# Mutations in a nanobody designed against an I78 family protein

The starting design is a 126-residue nanobody modelled against a peptidase inhibitor I78 family protein from Alphaproteobacteria. Both chains are numbered sequentially, with no antibody numbering scheme.

Target sequence: MALANGGGTGMREPQPPIDGPDTCGAAAFVELVGQPAAALEGLSFDGPVRVIGPRQAVTMDFLPQRINFLVDDAGVITRIRCG

Starting design: QVQLQESGGGLVQAGGSLRLSCAASGGTFLVLELAWFRQAPGKAREFAAGIDKLDGSTDYEDSVKGRFTISRDNAKNTMYLQMNSLKPEDTAVYYCAASHEVSSEFQRRVDFYDYWGKGTQVTVSS

Backbone model:
């Protein structure tokens, strides 16, 4: 007798465009996910801003007000994270 | 990796003008802040001018305000420094620098910048 050790068959939960708590106003920019980093041009930010490549070393400091735009190798924004 | 190349340096008489260019290549979508630093003989490398690549806002060291103008052309991945009314005290190696961050608090610090050119010599004779 074989029992299926199945998890649910429901849809995978989509990855949220904002990774973690929104302490930096990232919600205003969620529509940029999926767009090239050039879409940031002309925008104003109240605090520090950082673009992070997929293999880019960054400082280990944490600044809750800093908005981080994570990009892939083609420069497309994949996620936004405060820190 | 982002690479920066300066050009436009040279010898000029006091009161003259030069225009420096900095061409960026290789993953330029990672660059959010651009700056010119300069290093005079026997001195530390010091901030001269910076520009936010996103909104074009600028910052100038007091000694160059009104004489130097930084600008950028994002389509060409090039930054410029127009230097007018040059003085012998402006004699230095000028470095193009780029950061993956924009921060008004830290933008004048050498250690804020991730990428550097090799520098171009500017010499102002009296």
């Amino acid at each position: 007798m074989a029992l299926a050790n199945g998890g649910g068959t429901g849809m995978r939960e989509p990855q949220p465009p904002i990774d973690g708590p929104d302490t930096c106003g990232a919600a205003a920019f969620v529509e940029l996910v999926g767009q090239p980093a050039a879409a940031l041009e002309g925008l104003s930010f109240d605090g520090p801003v950082r673009v992070i490549g997929p293999r880019q070393a960054v400082t280990m400091d944490f600044l809750p007000q800093r908005i981080n735009f994570l990009v892939d190798d083609a420069g497309v924004i994949t996620r936004i994270r405060c820190g | 990796q982002v690479q920066l190349q300066e050009s436009g340096g040279g010898l000029v008489q006091a009161g003259g003008s030069l225009r420096l260019s900095c061409a960026a290549s290789g993953g330029t979508f990672l660059v959010l802040e651009l700056a010119w630093f300069r290093q005079a003989p026997g001195k530390a490398r010091e901030f001269a001018a910076g520009i936010d690549k996103l909104d074009g806002s600028t910052d100038y060291e007091d000694s160059v305000k009104g004489r130097f103008t930084i600008s950028r052309d994002n389509a060409k991945n090039t930054m410029y420094l127009q230097m007018n009314s040059l003085k012998p005290e402006d004699t230095a190696v000028y470095y193009c620098a780029a950061s993956h961050e924009v921060s008004s608090e830290f933008q004048r610090r050498v250690d804020f910048y991730d990428y550097w050119g090799k520098g171009t010599q500017v010499t102002v004779s009296s």

All structures and outcomes here are model predictions, and experiments might show otherwise.

The nanobody's CDR3 lies along a target strand, where His100 and Val102 form backbone hydrogen bonds with the target's Val51 and Val49. Its Glu101 makes a salt bridge with target Arg66. In CDR1, Leu32 covers the same strand, and Phe29 rests on the target's Val71, Ala74 and Gly75. Leu54 of CDR2 touches the target's Leu40, Glu41 and Phe45 and bonds to the backbone of Gly42, while framework Asn74 hydrogen-bonds to target Glu41. This is the first working design, and each variant is built on, and compared with, the best so far.

## F29P and L54M

After F29P and L54M, the binder is predicted to hold the target far more loosely. No reliable pose emerges. Proline removes the ring beside target Val71 and methionine replaces a branched side chain with a flexible one, so either could be responsible.

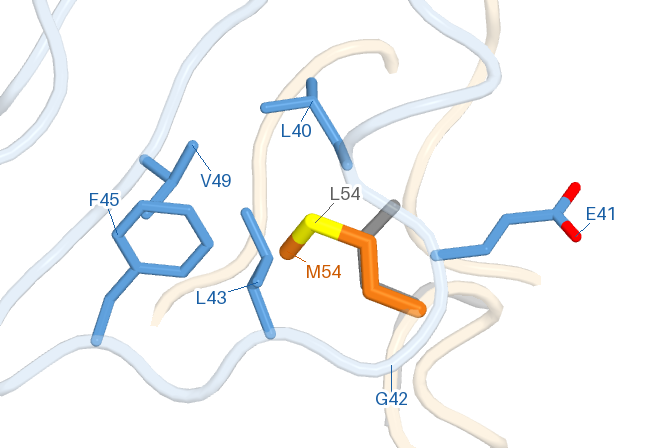
L54M near target Leu40, Glu41 and Phe45, with the old side chain gray, the new one orange and target residues blue. In every panel, a dashed line is a polar contact in that particular model; the text follows the consensus of the predictions, so the two can differ.

## L54F and Y115F

For L54F with Y115F, predicted binding is much lower. The model cannot place this variant confidently. Phenylalanine adds bulk beside target Leu40 and, at CDR3 position 115, lacks the hydroxyl that bonds to target Gln56.

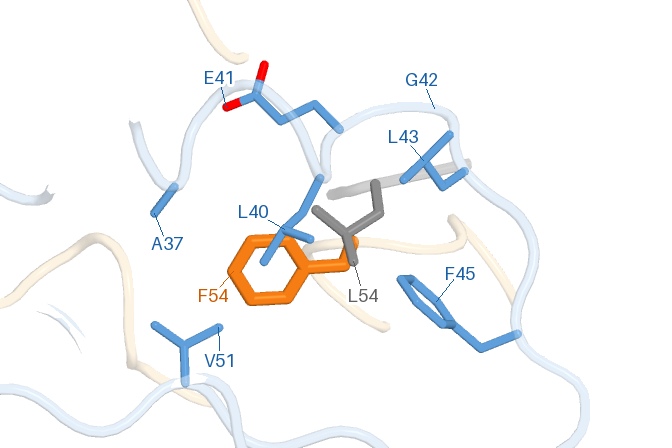
L54F with target Leu40, Glu41 and Phe45.

## L32D and Y115W

The L32D and Y115W variant is dropped, with far worse predicted binding. Its placement is uncertain. A carboxylate probably suits the target's Val49 and Val51 poorly, although the bulkier tryptophan may also contribute.

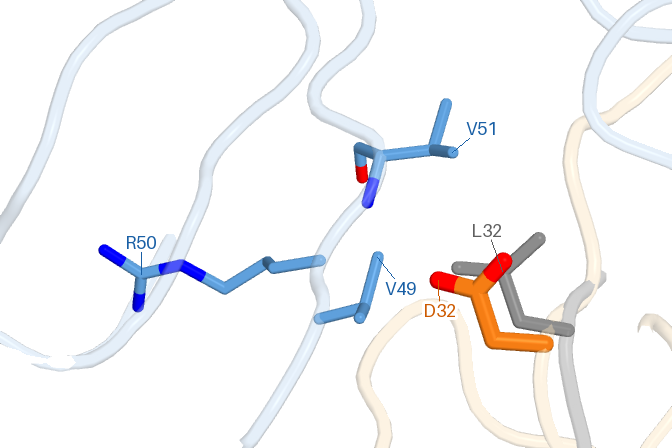
L32D, laid onto the earlier design's pose, with target Val49, Arg50 and Val51.

## H100N and S104K

Should H100N and S104K be adopted, the target is expected to be held more tightly. Asn100 keeps histidine's hydrogen bonds to the backbone of target Val51 and its contact with Arg50, but gives up Gln56 and Val58. Lys104 grazes target Phe45, which serine did not reach. The binder's Leu30 and Ser103 now meet target Val51 and Pro48, respectively, so the shorter amide may let the loops seat better. Both mutations enter the working design, their contributions unseparated.

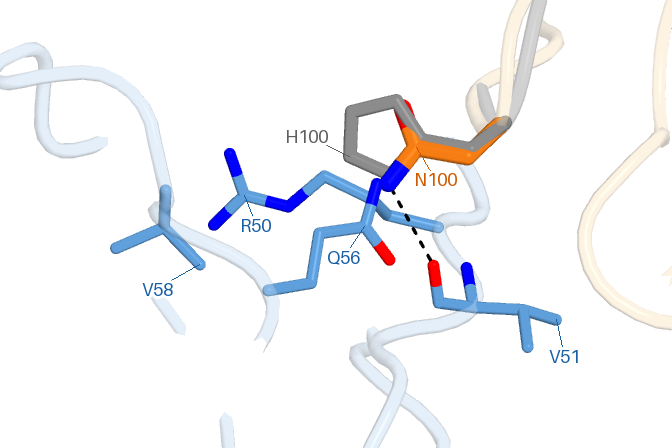
H100N with target Arg50, Val51, Gln56 and Val58.

## K53F and L54N

After K53F and L54N, the modelled hold is far looser. No dependable arrangement is found. The pair removes a positive charge near target Glu41 and puts a short polar group beside Leu40, both plausibly unfavorable.

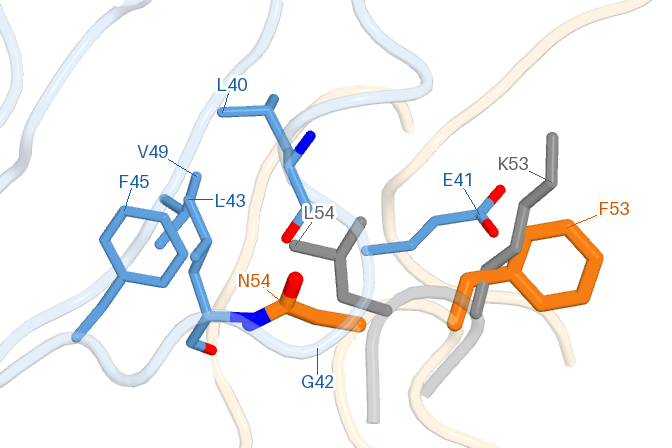
L54N and K53F, laid onto the earlier design's pose, with target Leu40, Glu41 and Phe45.

## V102Y and K104L

For V102Y with K104L, computed binding is sharply lower. Tyr102 keeps the backbone bond to target Val49 and adds packing there, while Leu104 reaches target Asp46 and Gly47. However, the binder's Asn100 and Ser103 lose target Arg50 and Pro48, suggesting that the ring disturbs CDR3.

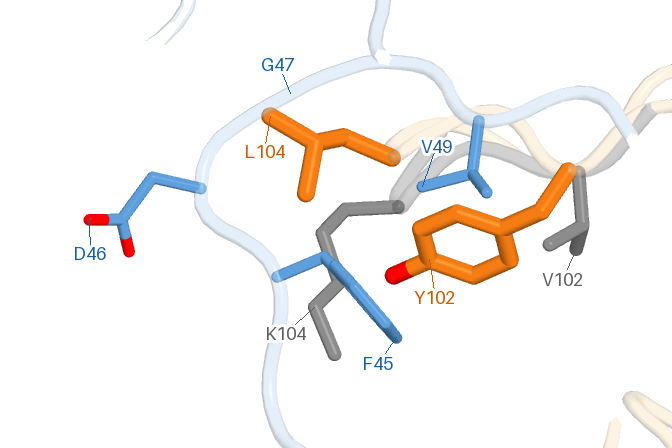
V102Y and K104L with target Phe45, Asp46, Gly47 and Val49.

## S103P, F106I and D114N

The S103P, F106I and D114N variant is set aside, as it is predicted to bind much worse. Position 103 leaves target Pro48, and the other two make no steady contact before or after. The binder shifts, losing the contact of its Phe29 with Ala74 and the bond from its Tyr115 to Gln56. A reshaped CDR3 is a possible cause.

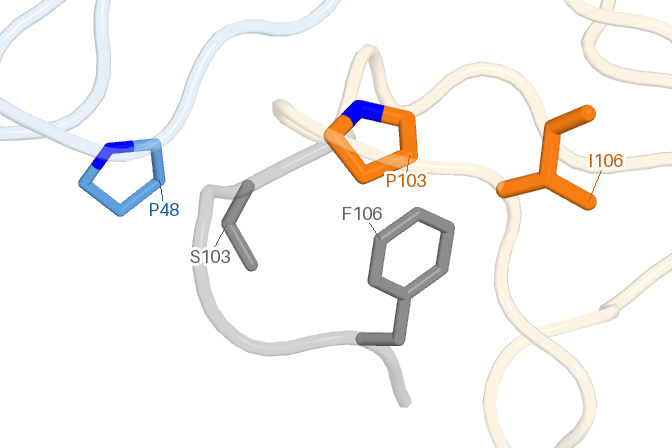
S103P and F106I with target Pro48.

## L30I and K104G

Should L30I and K104G be adopted, the predicted hold becomes weaker. Ile30 still touches target Val51, but Gly104 loses the slight contact with Phe45. The binder's Phe29 and Asn100 also leave target Ala74 and Arg50, perhaps because glycine loosens the loop.

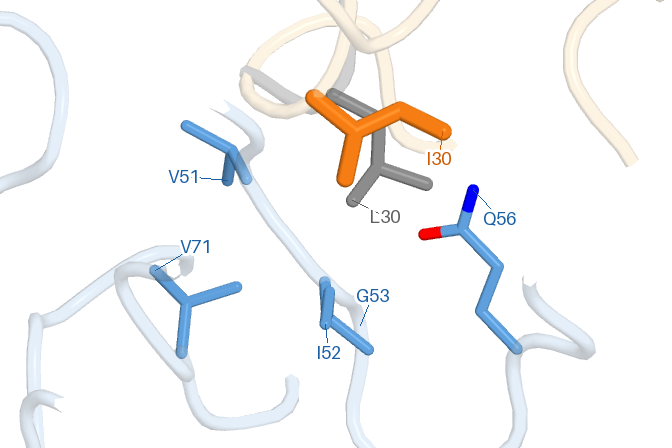
L30I with target Val51, Gly53 and Val71.

## L30E and S103W

After L30E and S103W, the binder is expected to grip more loosely than the working design. Position 30 moves from target Val51 to Gly53, and Trp103 reaches target Leu63 as well as Pro48. Neighboring contacts rearrange, and the gains may not repay the lost hydrophobic cover on Val51.

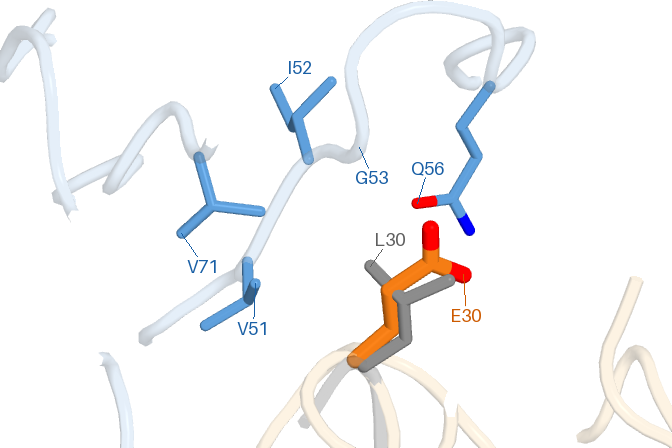
L30E with target Val51, Gly53 and Gln56.

## F29Y, L54Q and S103R

For F29Y, L54Q and S103R, predicted binding is lower. Tyr29 loses target Ala74, while Gln54 retains leucine's contacts. Arg103 forms a salt bridge with target Asp61 but approaches Arg66, where repulsion may offset it. The binder's Asn74 also loses its bond to target Glu41.

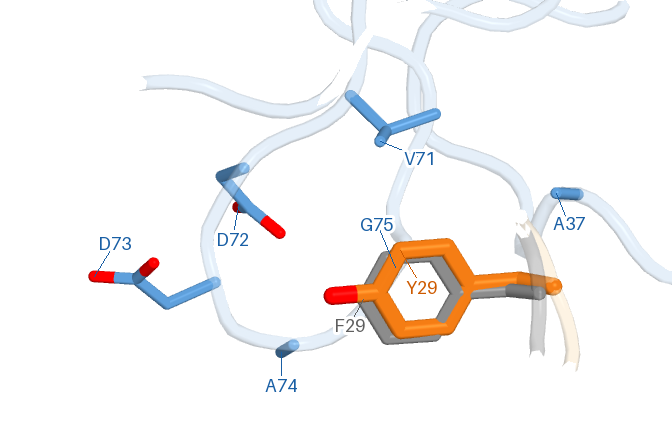
F29Y with target Val71, Ala74 and Gly75.

## L32Y and S103A

The L32Y and S103A variant is discarded, its modelled binding being far worse. It finds no trustworthy pose. Tyrosine may fit the target strand less well than leucine, and alanine removes a hydroxyl beside target Pro48.

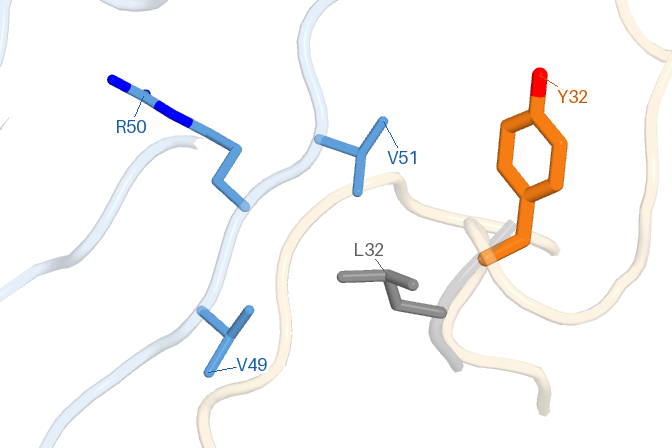
L32Y, laid onto the earlier design's pose, with target Val49, Arg50 and Val51.

## L30F and N100D

Should L30F and N100D be adopted, the target is predicted to be held much more weakly. The binding geometry is unresolved. Aspartate cannot donate a side-chain hydrogen bond as asparagine can, which may matter at the backbone of target Val51, and Phe30 adds bulk nearby.

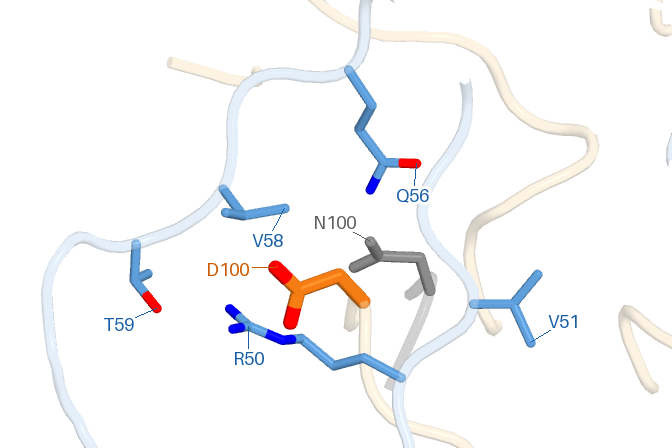
N100D with target Arg50, Val51 and Gln56.

## F29N and V102M

After F29N and V102M, the computed hold is much looser. Asn29 only brushes the target around Val71, where the ring sits closely in the working design. Met102 keeps its backbone bond and adds packing on target Phe45 and Val49, but CDR3 loses Arg50 and Pro48. The missing ring and the longer side chain could both be costly.

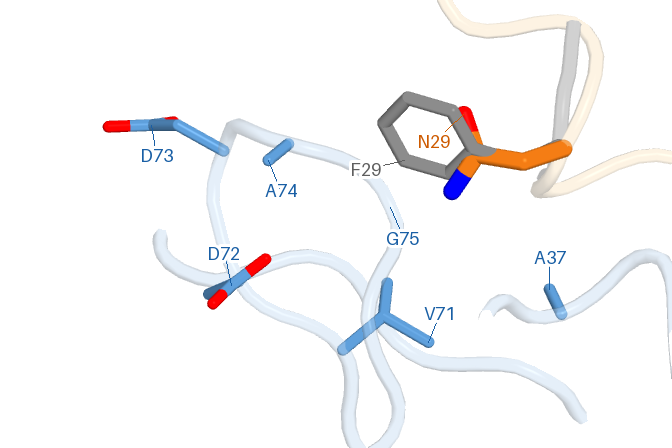
F29N with target Val71, Ala74 and Gly75.

## L32N, K53E and N100I

For L32N, K53E and N100I, expected binding is far lower. No pose is credible enough to interpret. The mutations put a polar group over the target's valines, bring like charge near its Glu41, and remove the amide beside its Val51.

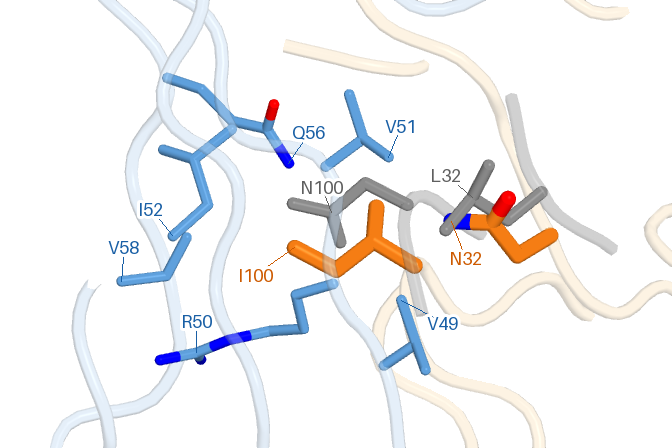
N100I and L32N with target Val49, Arg50 and Val51.

## L32G and K53S

The L32G and K53S variant is rejected, with much worse predicted binding. Its position on the target is unclear. Glycine leaves nothing to cover target Val49 to Val51, probably a greater loss than lysine's faint contact with Glu41.

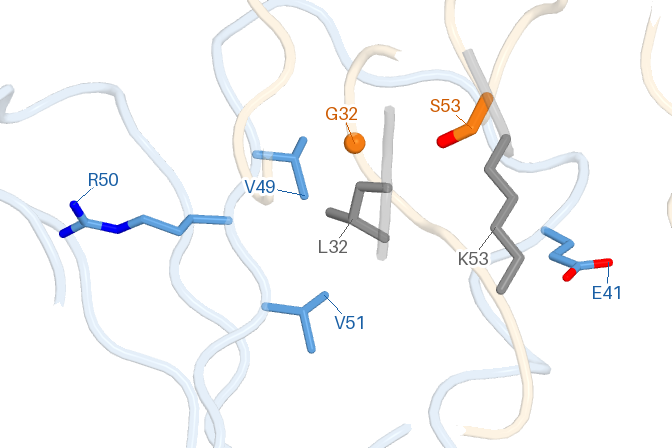
L32G and K53S with target Glu41, Val49, Arg50 and Val51.

## L32W, N100M and S103M

Should L32W, N100M and S103M be adopted, the hold is expected to weaken. Trp32 keeps target Val51 but trades Val49 and Arg50 for Ala37, Leu40 and Glu41. Met100 reaches target Gln56 and Val58 but loses the side-chain bond to Val51, while Met103 stays on Pro48. The added packing apparently fails to compensate.

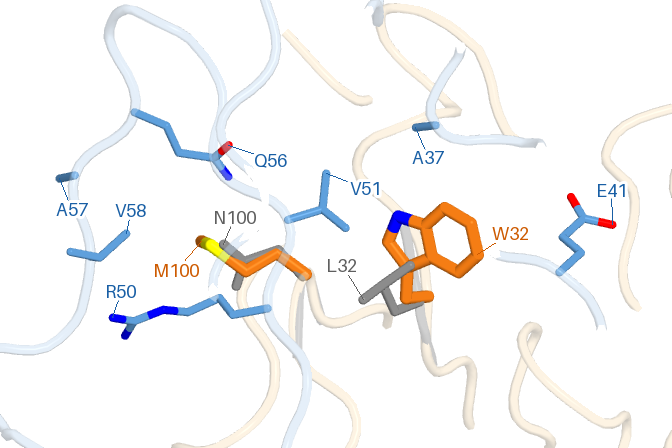
N100M and L32W with target Ala37, Glu41, Val51 and Gln56.

## E33L, L54I and V102T

After E33L, L54I and V102T, the binder is predicted to hold on more tightly than the working design. Ile54 keeps target Leu40 and the Gly42 bond, and exchanges Glu41 for Phe45. Glu41 gains a salt bridge with the nanobody's framework Arg72. Thr102, shaped like valine, adds a hydroxyl bond to the backbone of target Val49, and position 33 stays out of steady contact. The new polar bonds may outweigh the loss of Asn100 and Ser103 packing on target Arg50 and Pro48. All three mutations are carried forward, with none singled out.

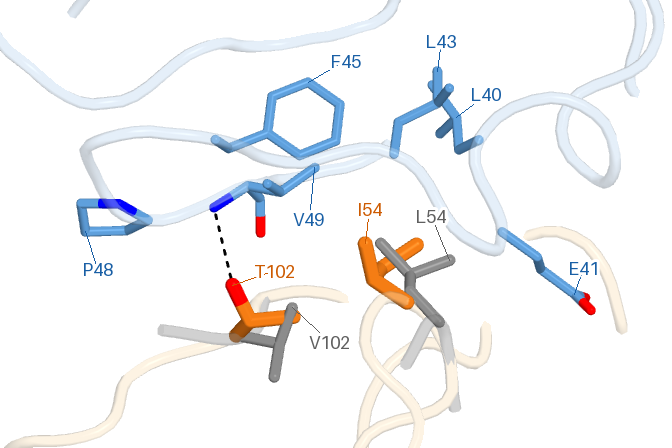
L54I and V102T with target Leu40, Glu41, Phe45 and Val49.

## L30T, I54G and N100S

For L30T, I54G and N100S, modelled binding is much lower. Thr30 still meets target Val51, but Gly54 keeps only its backbone bond, uncovering Leu40 and Phe45. Ser100 bonds to target Gln56 instead of reaching the Val51 backbone with its side chain. The binder's Arg72 salt bridge and some Phe29 contacts also vanish, suggesting a broadly loosened interface.

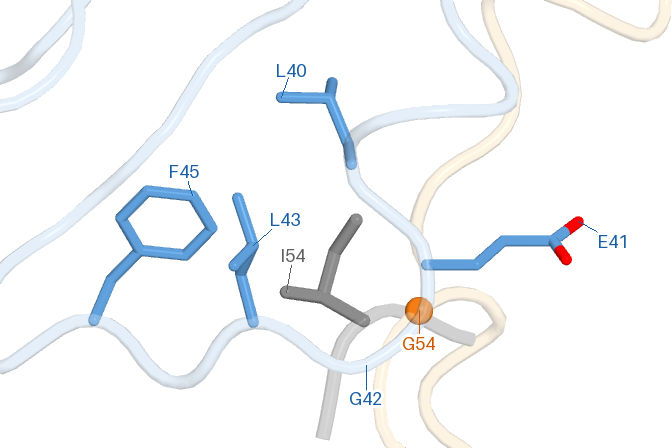
I54G with target Leu40, Gly42 and Phe45.

## The final design and what the target favors

The best design carries E33L, L54I, H100N, V102T and S104K. It is predicted to bind far better than the start, with a confidently modelled interface.

Final design: QVQLQESGGGLVQAGGSLRLSCAASGGTFLVLLLAWFRQAPGKAREFAAGIDKIDGSTDYEDSVKGRFTISRDNAKNTMYLQMNSLKPEDTAVYYCAASNETSKEFQRRVDFYDYWGKGTQVTVSS

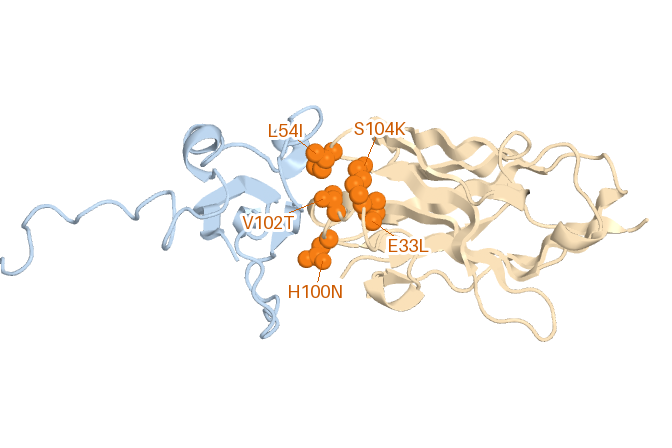
The final complex, with the target pale blue, the binder pale orange and side chains that differ from the start as orange spheres.

The predictions favor a CDR3 paired with the target strand from Val49 to Val51, using compact polar side chains, Asn100 and Thr102, that also bond to its backbone. Around this they favor hydrophobic cover from the binder: Phe29 on the target's Val71 to Gly75 turn, Leu30 and Leu32 on the strand, and Ile54 against Leu40 and Phe45. Complementary polar groups complete the interface, with binder Glu101 facing Arg66, and binder Arg72 and Asn74 facing Glu41.

Because mutations always came in combination, the preferences at single positions remain inferences. The predictions argue against replacing the binder's Phe29, Leu30 or Leu32, enlarging position 102, stripping the side chain from 54, or giving up the amide at 100. They also suggest that extra contacts from larger residues are worth little when they disturb this arrangement.